# Tracing mutations in a minibinder against a Prochlorococcus protein

A methionine in a loop between helices marked one end of this site, offering its backbone to a lysine on the binder. Beyond it ran a hydrophobic strip and a cluster of glutamates. The target was a signal peptide binding domain-containing protein from Prochlorococcus marinus (possibly just one domain of it), and the binder was a three-helix design of 70 residues.

Target sequence: MANEEISFKDLNHSELDKLKDIYVSRRLKEMSVEDLTTFTKTVIEDQIKGTVGNEEEREAWKEMKEFLNEDFDPIVNGLKKSNTANSEVLKSPEEQELEKRKELLEKRKMESDQKQEDMW

Starting binder: SMSYAMILFLIALLLLILAVAEGKNPDKLKEYVEKKYEEIYKQLSEEDKEKLKKMKDLGMMIYDIIKEKQ

Here is the predicted structure of the unmutated complex.
């Protein structure tokens, strides 16, 4: 029964490679822009967050700095000031107003932008 | 196993794909990808140069598909 079907063993490596190229091209053309976007975002996130060890973390840092360019330092400094500041976009208007009042009080105090941790 | 430098090029290429997928102007990212390709290409073994070229070709195929759909 299986003897009458064409199997992967009936193709040489070059023919299999060409078949795989056709498959990849066809699969990509059938994906929507939304599917391609979701896939792309997932891969980017997995790779930049999936660093293993200090060497990869250092290389990822260099890449993020190069890509973000002039925005890199302000973003990093913002993260070091307050680990809650980055969540203001996700907060309700009432929560945002409370955070603004707390920020104003902190500006009058001696707490400074010199904290160097990503988290409080 | 793929070197982390090649992974960083993959990320640059995917960022270009994402820009065109989101309807943003890709020109700066195209320049960024080309610059990173040249920098990494020079440092690779001949085997890895072939892999990097295949990666770029695949990414540009995805880029072209998305542009055509829009």
């Amino acid at each position: 029964m299986a003897n009458e079907e064409i199997s992967f063993k009936d193709l040489n490596h070059s023919e299999l490679d060409k078949l795989k190229d056709i498959y990849v091209s066809r699969r990509l053309k059938e994906m929507s822009v939304e599917d391609l976007t979701t896939f792309t975002k997932t891969v980017i996130e997995d790779q930049i967050k999936g660093t293993v060890g200090n060497e990869e973390e250092r290389e990822a840092w260099k890449e993020m700095k190069e890509f973000l360019n002039e925005d890199f330092d302000p973003i990093v400094n913002g993260l070091k000031k307050s680990n809650t500041a980055n969540s203001e976009v996700l907060k309700s208007p009432e929560e945002q107003e409370l955070e603004k009042r707390k920020e104003l009080l902190e500006k009058r105090k001696m707490e400074s932008d010199q904290k160097q941790e990503d988290m409080w | 196993s793929m070197s982390y430098a090649m992974i960083l090029f993959l990320i640059a290429l995917l960022l270009l794909i994402l820009a065109v997928a989101e309807g943003k102007n890709p020109d700066k990212l195209k320049e960024y990808v080309e610059k990173k390709y040249e920098e990494i290409y020079k440092q690779l073994s001949e085997e890895d140069k072939e892999k990097l070229k295949k990666m770029k070709d695949l990414g540009m195929m995805i880029y072209d598909i998305i542009k055509e759909k829009q």

All structures and binding outcomes here were predicted by computer, and none was measured. Each trial mutated the running best and was compared with it.

## Trial 1: Y32R and L58F

The predicted outcome for Y32R with L58F was a gain in binding. On binder helix 2, Tyr32 had hydrogen-bonded to target Glu63 and rested against Glu66 and Phe67. Arg32 formed salt bridges with those glutamates, a natural match for an acidic patch. On helix 3, Phe58 packed against target Val24 and Leu28, which the smaller leucine had only grazed. Either mutation could have helped, and both were carried forward.

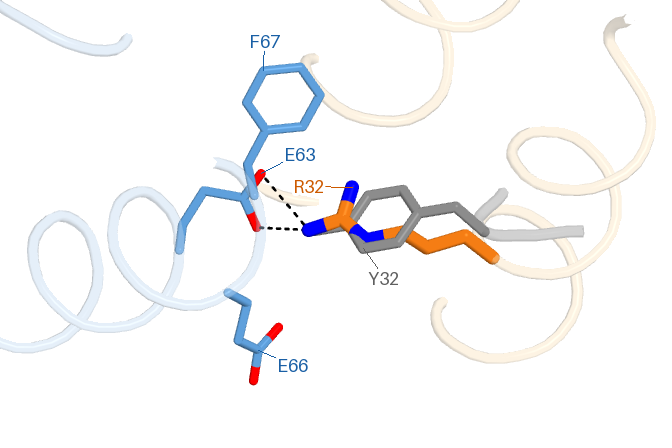
Y32R beside target Glu63, Glu66 and Phe67, with the old side chain gray, the new one orange and target residues blue. In every panel, a dashed line is a polar contact in that particular model; the text follows the consensus of the predictions, so the two can differ.

## Trial 2: A21I and L29A

The A21I/L29A variant was expected to bind about as tightly as the running best. Ile21, on helix 1, reached target Val33 and Thr37 better than alanine had, while position 29 had no consistent contact either way. The binder's Arg32 lost target Glu66, and its Ile66 lost Val33, perhaps offsetting the new packing. Neither mutation was kept.

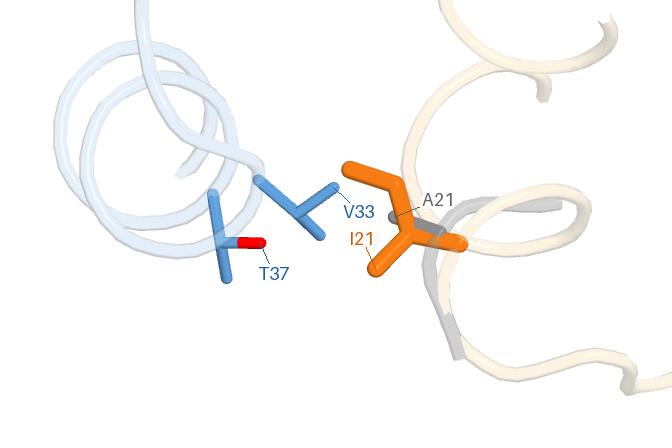
A21I with target Val33 and Thr37.

## Trial 3: K69G and Q70E

With K69G and Q70E, predicted affinity fell sharply, and no reliable complex emerged. Binder Lys69 had hydrogen-bonded to the backbone of target Lys29 and Met31 and lain against Val33, whereas Gln70 hardly reached the target. Glycine has no side chain to do that work, making K69G the likelier cause, though it was not tested alone.

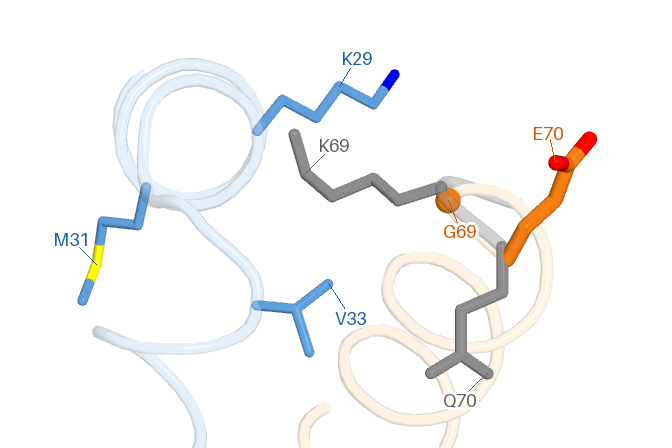
K69G and Q70E laid onto the earlier pose, near target Lys29, Met31 and Val33.

## Trial 4: I65F and K69I

I65F and K69I severely compromised predicted affinity, leaving the binder's placement uncertain. Isoleucine at 69 offered carbon for packing but no amine for the target backbone. Phenylalanine may also have crowded the spot where Ile65 met target Leu28 and Lys29. The loss of Lys69 was the thread shared with trial 3.

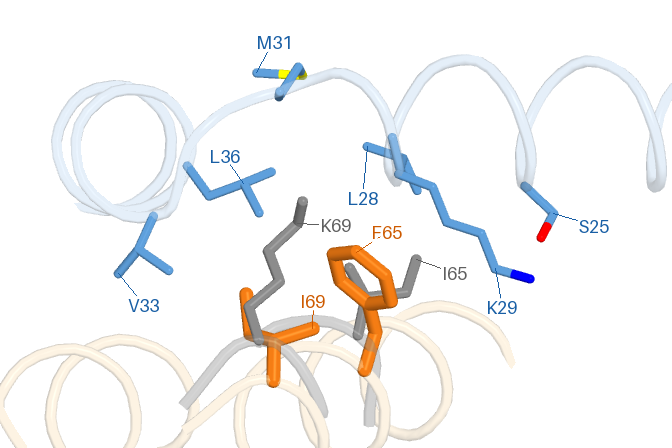
I65F and K69I laid onto the earlier pose, near target Leu28, Lys29, Met31 and Val33.

## Trial 5: L18F and A21V

Modelled binding after L18F and A21V was far worse than that of the running best, with no trustworthy pose. Binder Leu18 had nestled among target Thr37, Thr40, Lys41 and Ile44, where a rigid ring might not fit. Since position 21 had accepted the larger isoleucine in trial 2, L18F was the stronger suspect.

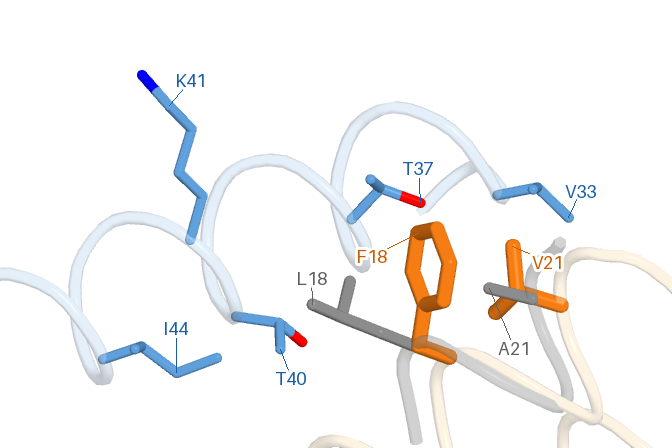
L18F and A21V with target Val33, Thr37, Thr40, Lys41 and Ile44.

## Trial 6: L15G

Computationally, the binder carrying L15G bound unfavorably compared with the running best. Leu15 on helix 1 had packed against target Ile44 and Phe67, but glycine only brushed Ile44. Binder Arg32 also lost its salt bridges to Glu63 and Glu66. In this background, removing the leucine apparently cost packing and unsettled the neighboring charge pairs.

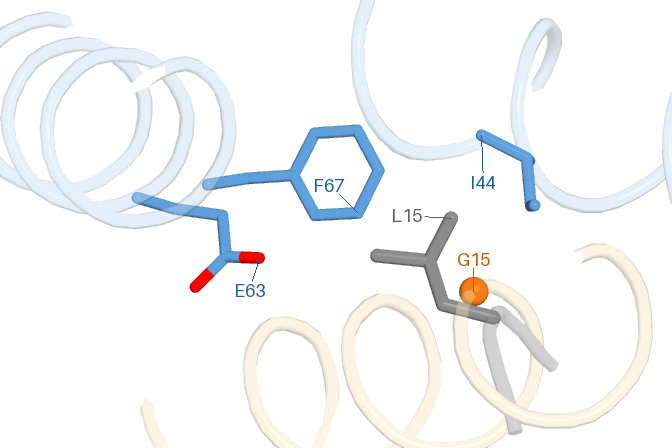
L15G with target Ile44, Glu63 and Phe67.

## Trial 7: Y4F, L8A, E22G and F58L

The predicted result of Y4F, L8A, E22G and F58L was a large loss, without a dependable docking position. Binder Tyr4 had hydrogen-bonded to the backbone of target Gln47, Leu8 had lain against Glu59 and Glu63, and Phe58 had covered Val24 and Leu28. Glu22 had scarcely reached Lys41. With a hydroxyl and so much bulk removed together, no single mutation could be blamed.

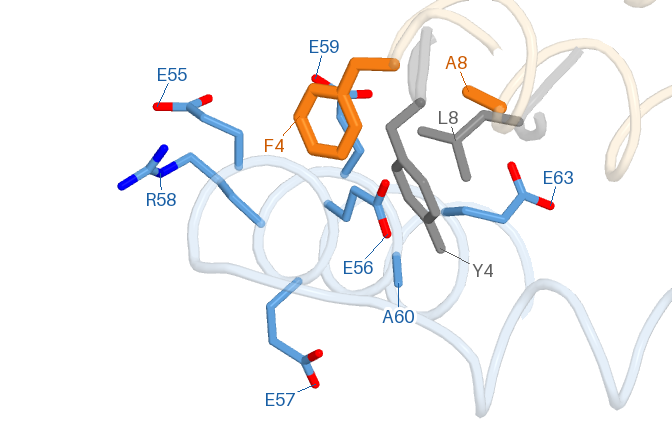
Y4F and L8A with target Glu56, Glu59, Ala60 and Glu63.

## Trial 8: L8G, L15G, K53Q and M55R

The variant with L8G, L15G, K53Q and M55R was predicted to bind more tightly than the running best, and all four were carried forward. The glycines gave up most of the leucines' contacts, and positions 53 and 55 had no lasting contact before or after.

Helix 1 seemed to resettle. Binder Ile7 traded target Gln47 for Glu59, Ile11 gained Ile44 and Glu63, and Tyr4 left Thr51 and Ala60. Removing both leucines may have allowed a fit that L15G alone could not, although the helix 3 mutations could also have contributed.

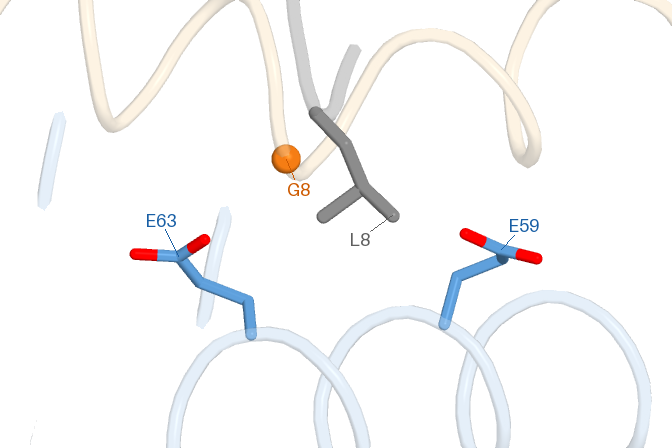
L8G with target Glu59 and Glu63.

## Trial 9: I7A, L18H, A21N and F58L

With I7A, L18H, A21N and F58L, computed affinity dropped steeply, and the pose was unresolved. Binder Ile7 had packed against target Glu56 and Glu59, Leu18 against Thr40, Lys41 and Ile44, and Phe58 against Val24 and Leu28. All became smaller or more polar, as Asn21 added polarity near Val33. Broad loss of hydrophobic packing was a plausible cause.

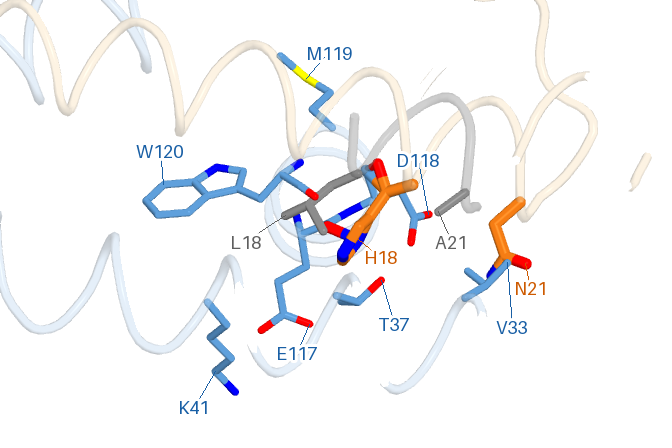
L18H and A21N with target residues including Val33, Thr37 and Lys41.

## Trial 10: Y4L, I7A, K36L and I65V

Y4L, I7A, K36L and I65V greatly weakened predicted affinity. Binder Leu4 kept only target Glu59 from the tyrosine's contacts with Glu55, Glu56 and Glu59, and Ala7 lost touch with the target. Leu36 could not replace the lysine's salt bridge to Glu66. Val65 retained Leu28 and Lys29 and added target Leu36, so the damage probably lay along the acidic patch.

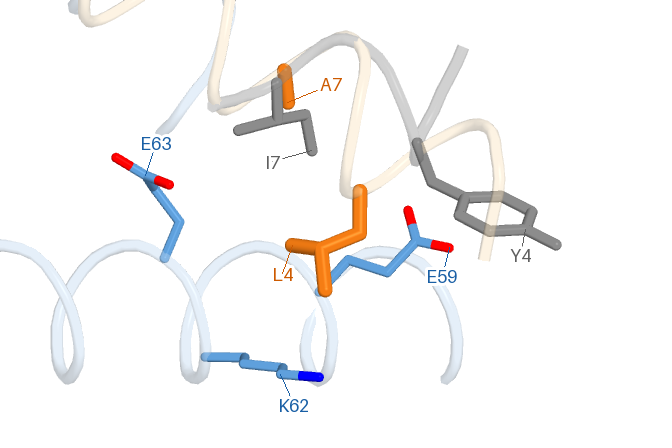
Y4L and I7A, with the old binder laid onto the new pose, near target Glu59, Lys62 and Glu63.

## Trial 11: L10F

Predicted binding after L10F was better than that of the running best, and the mutation was kept. Leu10 on helix 1 had only skimmed target Gln47, while Phe10 packed against both Val43 and Gln47. The ring probably covered surface beyond leucine's reach. Elsewhere, binder Ile62 gained target Leu36 and Phe58 lost Leu28.

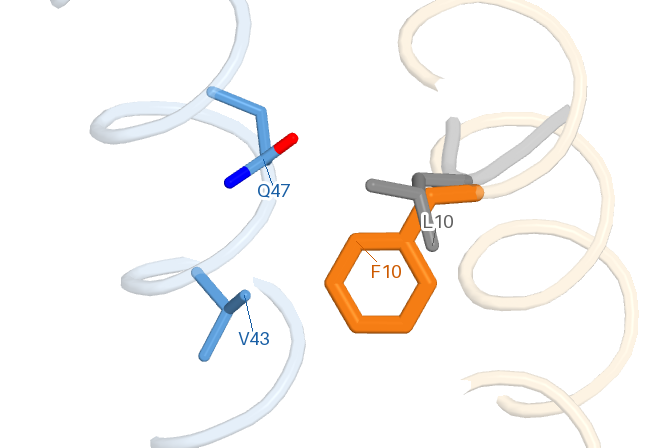
L10F with target Val43 and Gln47.

## Trial 12: I65T

In the model, the binder carrying I65T bound comparably to the running best, so it was not adopted. Ile65 had contacted target Leu28 and Lys29, and Thr65 contacted Lys29 and Leu36. Threonine keeps isoleucine's branched shape near the backbone, which may have been enough here.

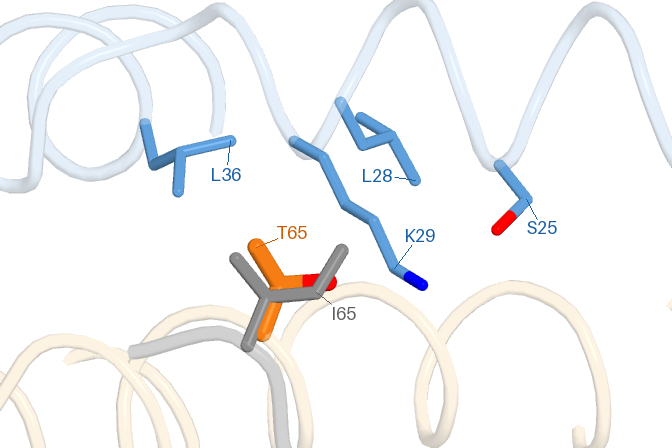
I65T with target Ser25, Leu28, Lys29 and Leu36.

## Trial 13: Y4F and M61K

The computed outcome for Y4F with M61K was a loss. Binder Phe4 packed against target Glu55, Glu56 and Glu59, just as tyrosine had. On helix 3, Lys61 exchanged methionine's packing on Ser25 and Leu28 for a salt bridge to target Asp21. These contacts did not reveal which mutation hurt.

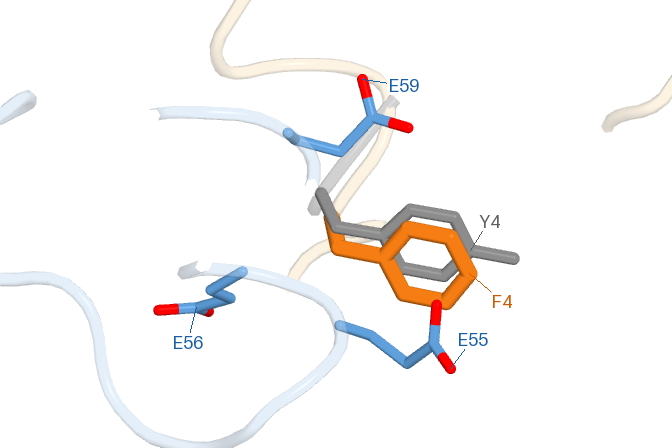
Y4F with target Glu55, Glu56 and Glu59.

## Trial 14: M61K

Taken alone, M61K was expected to bind as tightly as the running best, which stayed in place. The lysine only lightly touched target Asp21, Ser25 and Leu28, so methionine's packing appeared dispensable. That pointed to Y4F in trial 13, perhaps because a hydroxyl suits glutamate neighbors better than a bare ring does.

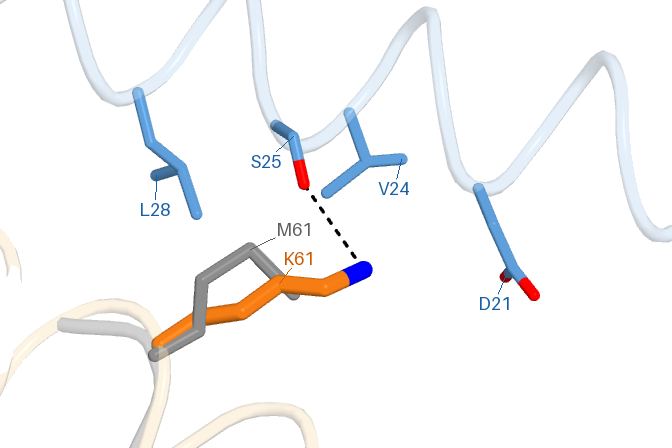
M61K with target Asp21, Val24, Ser25 and Leu28.

## Trial 15: A5L, G15N, K36R and M61I

With A5L, G15N, K36R and M61I, predicted affinity stayed about where it was, and none was kept. Binder Asn15 hydrogen-bonded to target Glu63 and met Phe67, while Arg36 added a Glu63 salt bridge to the existing Glu66 pairing. Leu5 remained marginal, Ile61 loosened its hold on Ser25 and Leu28, and Ile7 lost Glu59. Extra polar contacts brought no net benefit, possibly because those groups were already well served by water.

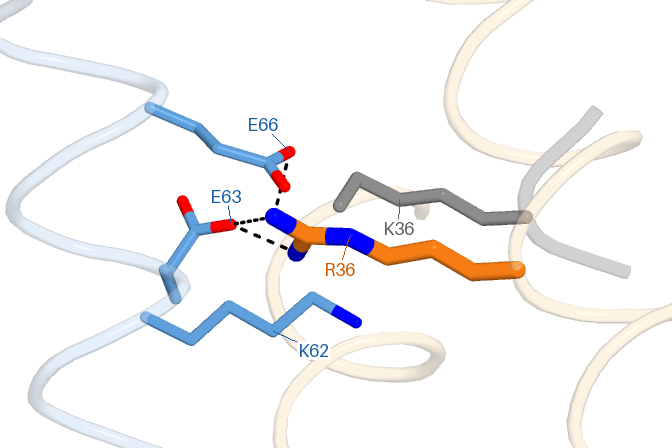
K36R with target Lys62, Glu63 and Glu66.

## Trial 16: M61K and I65T

M61K and I65T together spared predicted affinity, as each had separately, and the running best was unchanged. Binder Lys61 paired with target Asp21 in place of methionine's packing, and Thr65 touched Leu28 and Leu36. This part of helix 3 seemed to tolerate polar side chains.

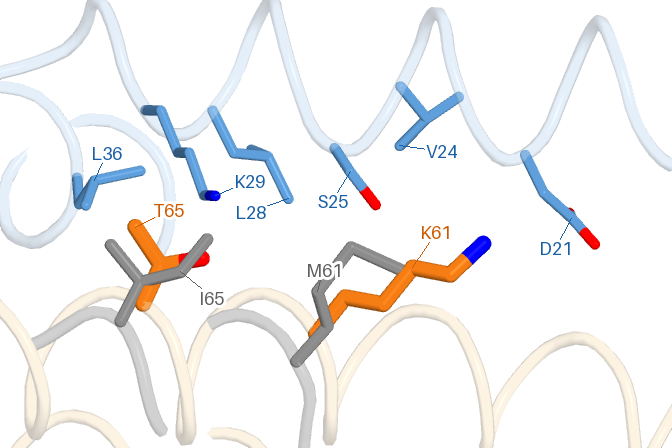
M61K and I65T with target Asp21, Ser25, Leu28, Lys29 and Leu36.

## Trial 17: L16A and L29A

Modelled binding after L16A and L29A was worse than that of the running best. Neither position contacted the target consistently, yet binder Phe58 and Ile62 both lost target Phe39, and Ile62 lost Leu36. The leucines may have supported the binder's own fold. L29A had been tolerated in trial 2, casting more suspicion on L16A, though the background differed.

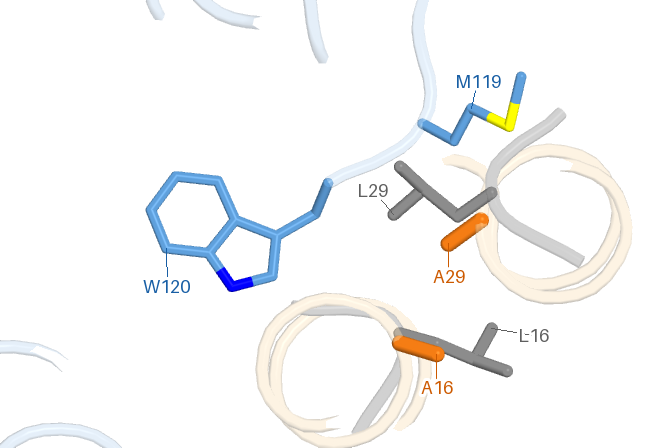
L16A and L29A, with the old binder laid onto the new pose, alongside target Met119 and Trp120.

## Trial 18: Y4F and A21I

Computationally, the binder carrying Y4F and A21I bound less favorably than the running best. Phe4 kept the tyrosine's glutamate neighbors, and Ile21 again reached target Val33 and Thr37. However, binder Ile7 lost Glu59 and Ile62 lost target Leu36. Y4F was again the likelier cause, although it was never tested alone.

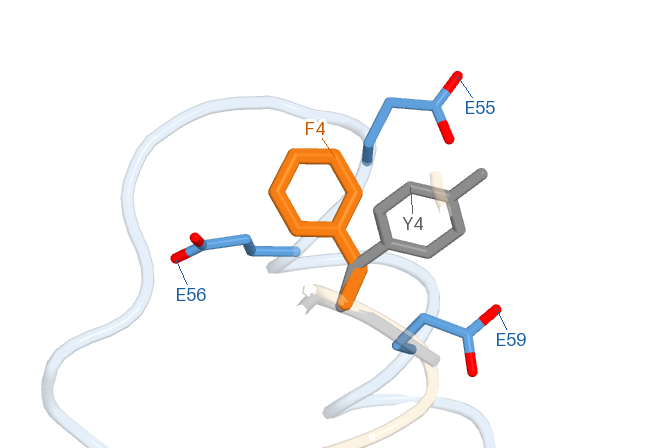
Y4F with target Glu55, Glu56 and Glu59.

## The overall best and what the target wants

The best design came from trial 11 and carried L8G, L10F, L15G, Y32R, K53Q, M55R and L58F. It had a confidently modelled interface and was predicted to bind far better than the start.

Final binder: SMSYAMIGFFIALLGLILAVAEGKNPDKLKERVEKKYEEIYKQLSEEDKEKLQKRKDFGMMIYDIIKEKQ

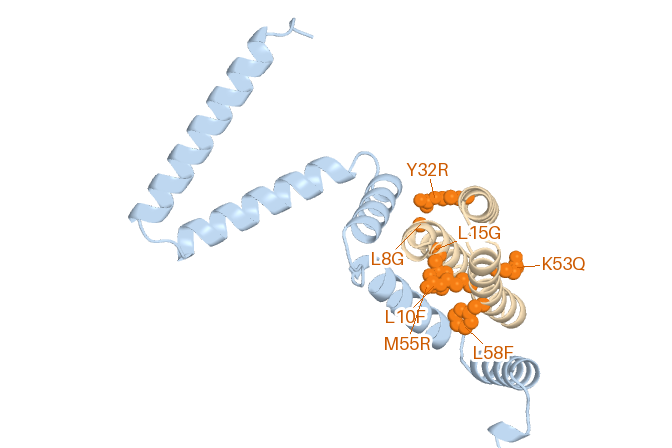
The final complex, with the target pale blue, the binder pale orange and side chains that differ from the start as orange spheres.

The predictions favored a hydrophobic face on binder helix 1, with Phe10, Ile11, Leu14, Ile17 and Leu18 covering the target helix from Thr37 to Ile48. Phe10 was the only gain traced to a single mutation. Tyr4 and Ile7 suited the Glu55 to Glu59 stretch, and positive side chains at 32 and 36 complemented target Glu66.

On helix 3, the favored design placed Phe58, Ile62 and Ile66 against target Val24, Leu28, Val33, Leu36 and Phe39, with Lys69 reaching the backbone of Lys29 and Met31. Position 61 accepted lysine and position 65 threonine.

Variants that replaced Tyr4, Ile7, Leu18, Phe58 or Lys69 all fared worse in prediction, though always with other mutations present. The predictions also argued against trimming leucines merely because they missed the target, and against copying the glycine at 15 without the mutations that accompanied it.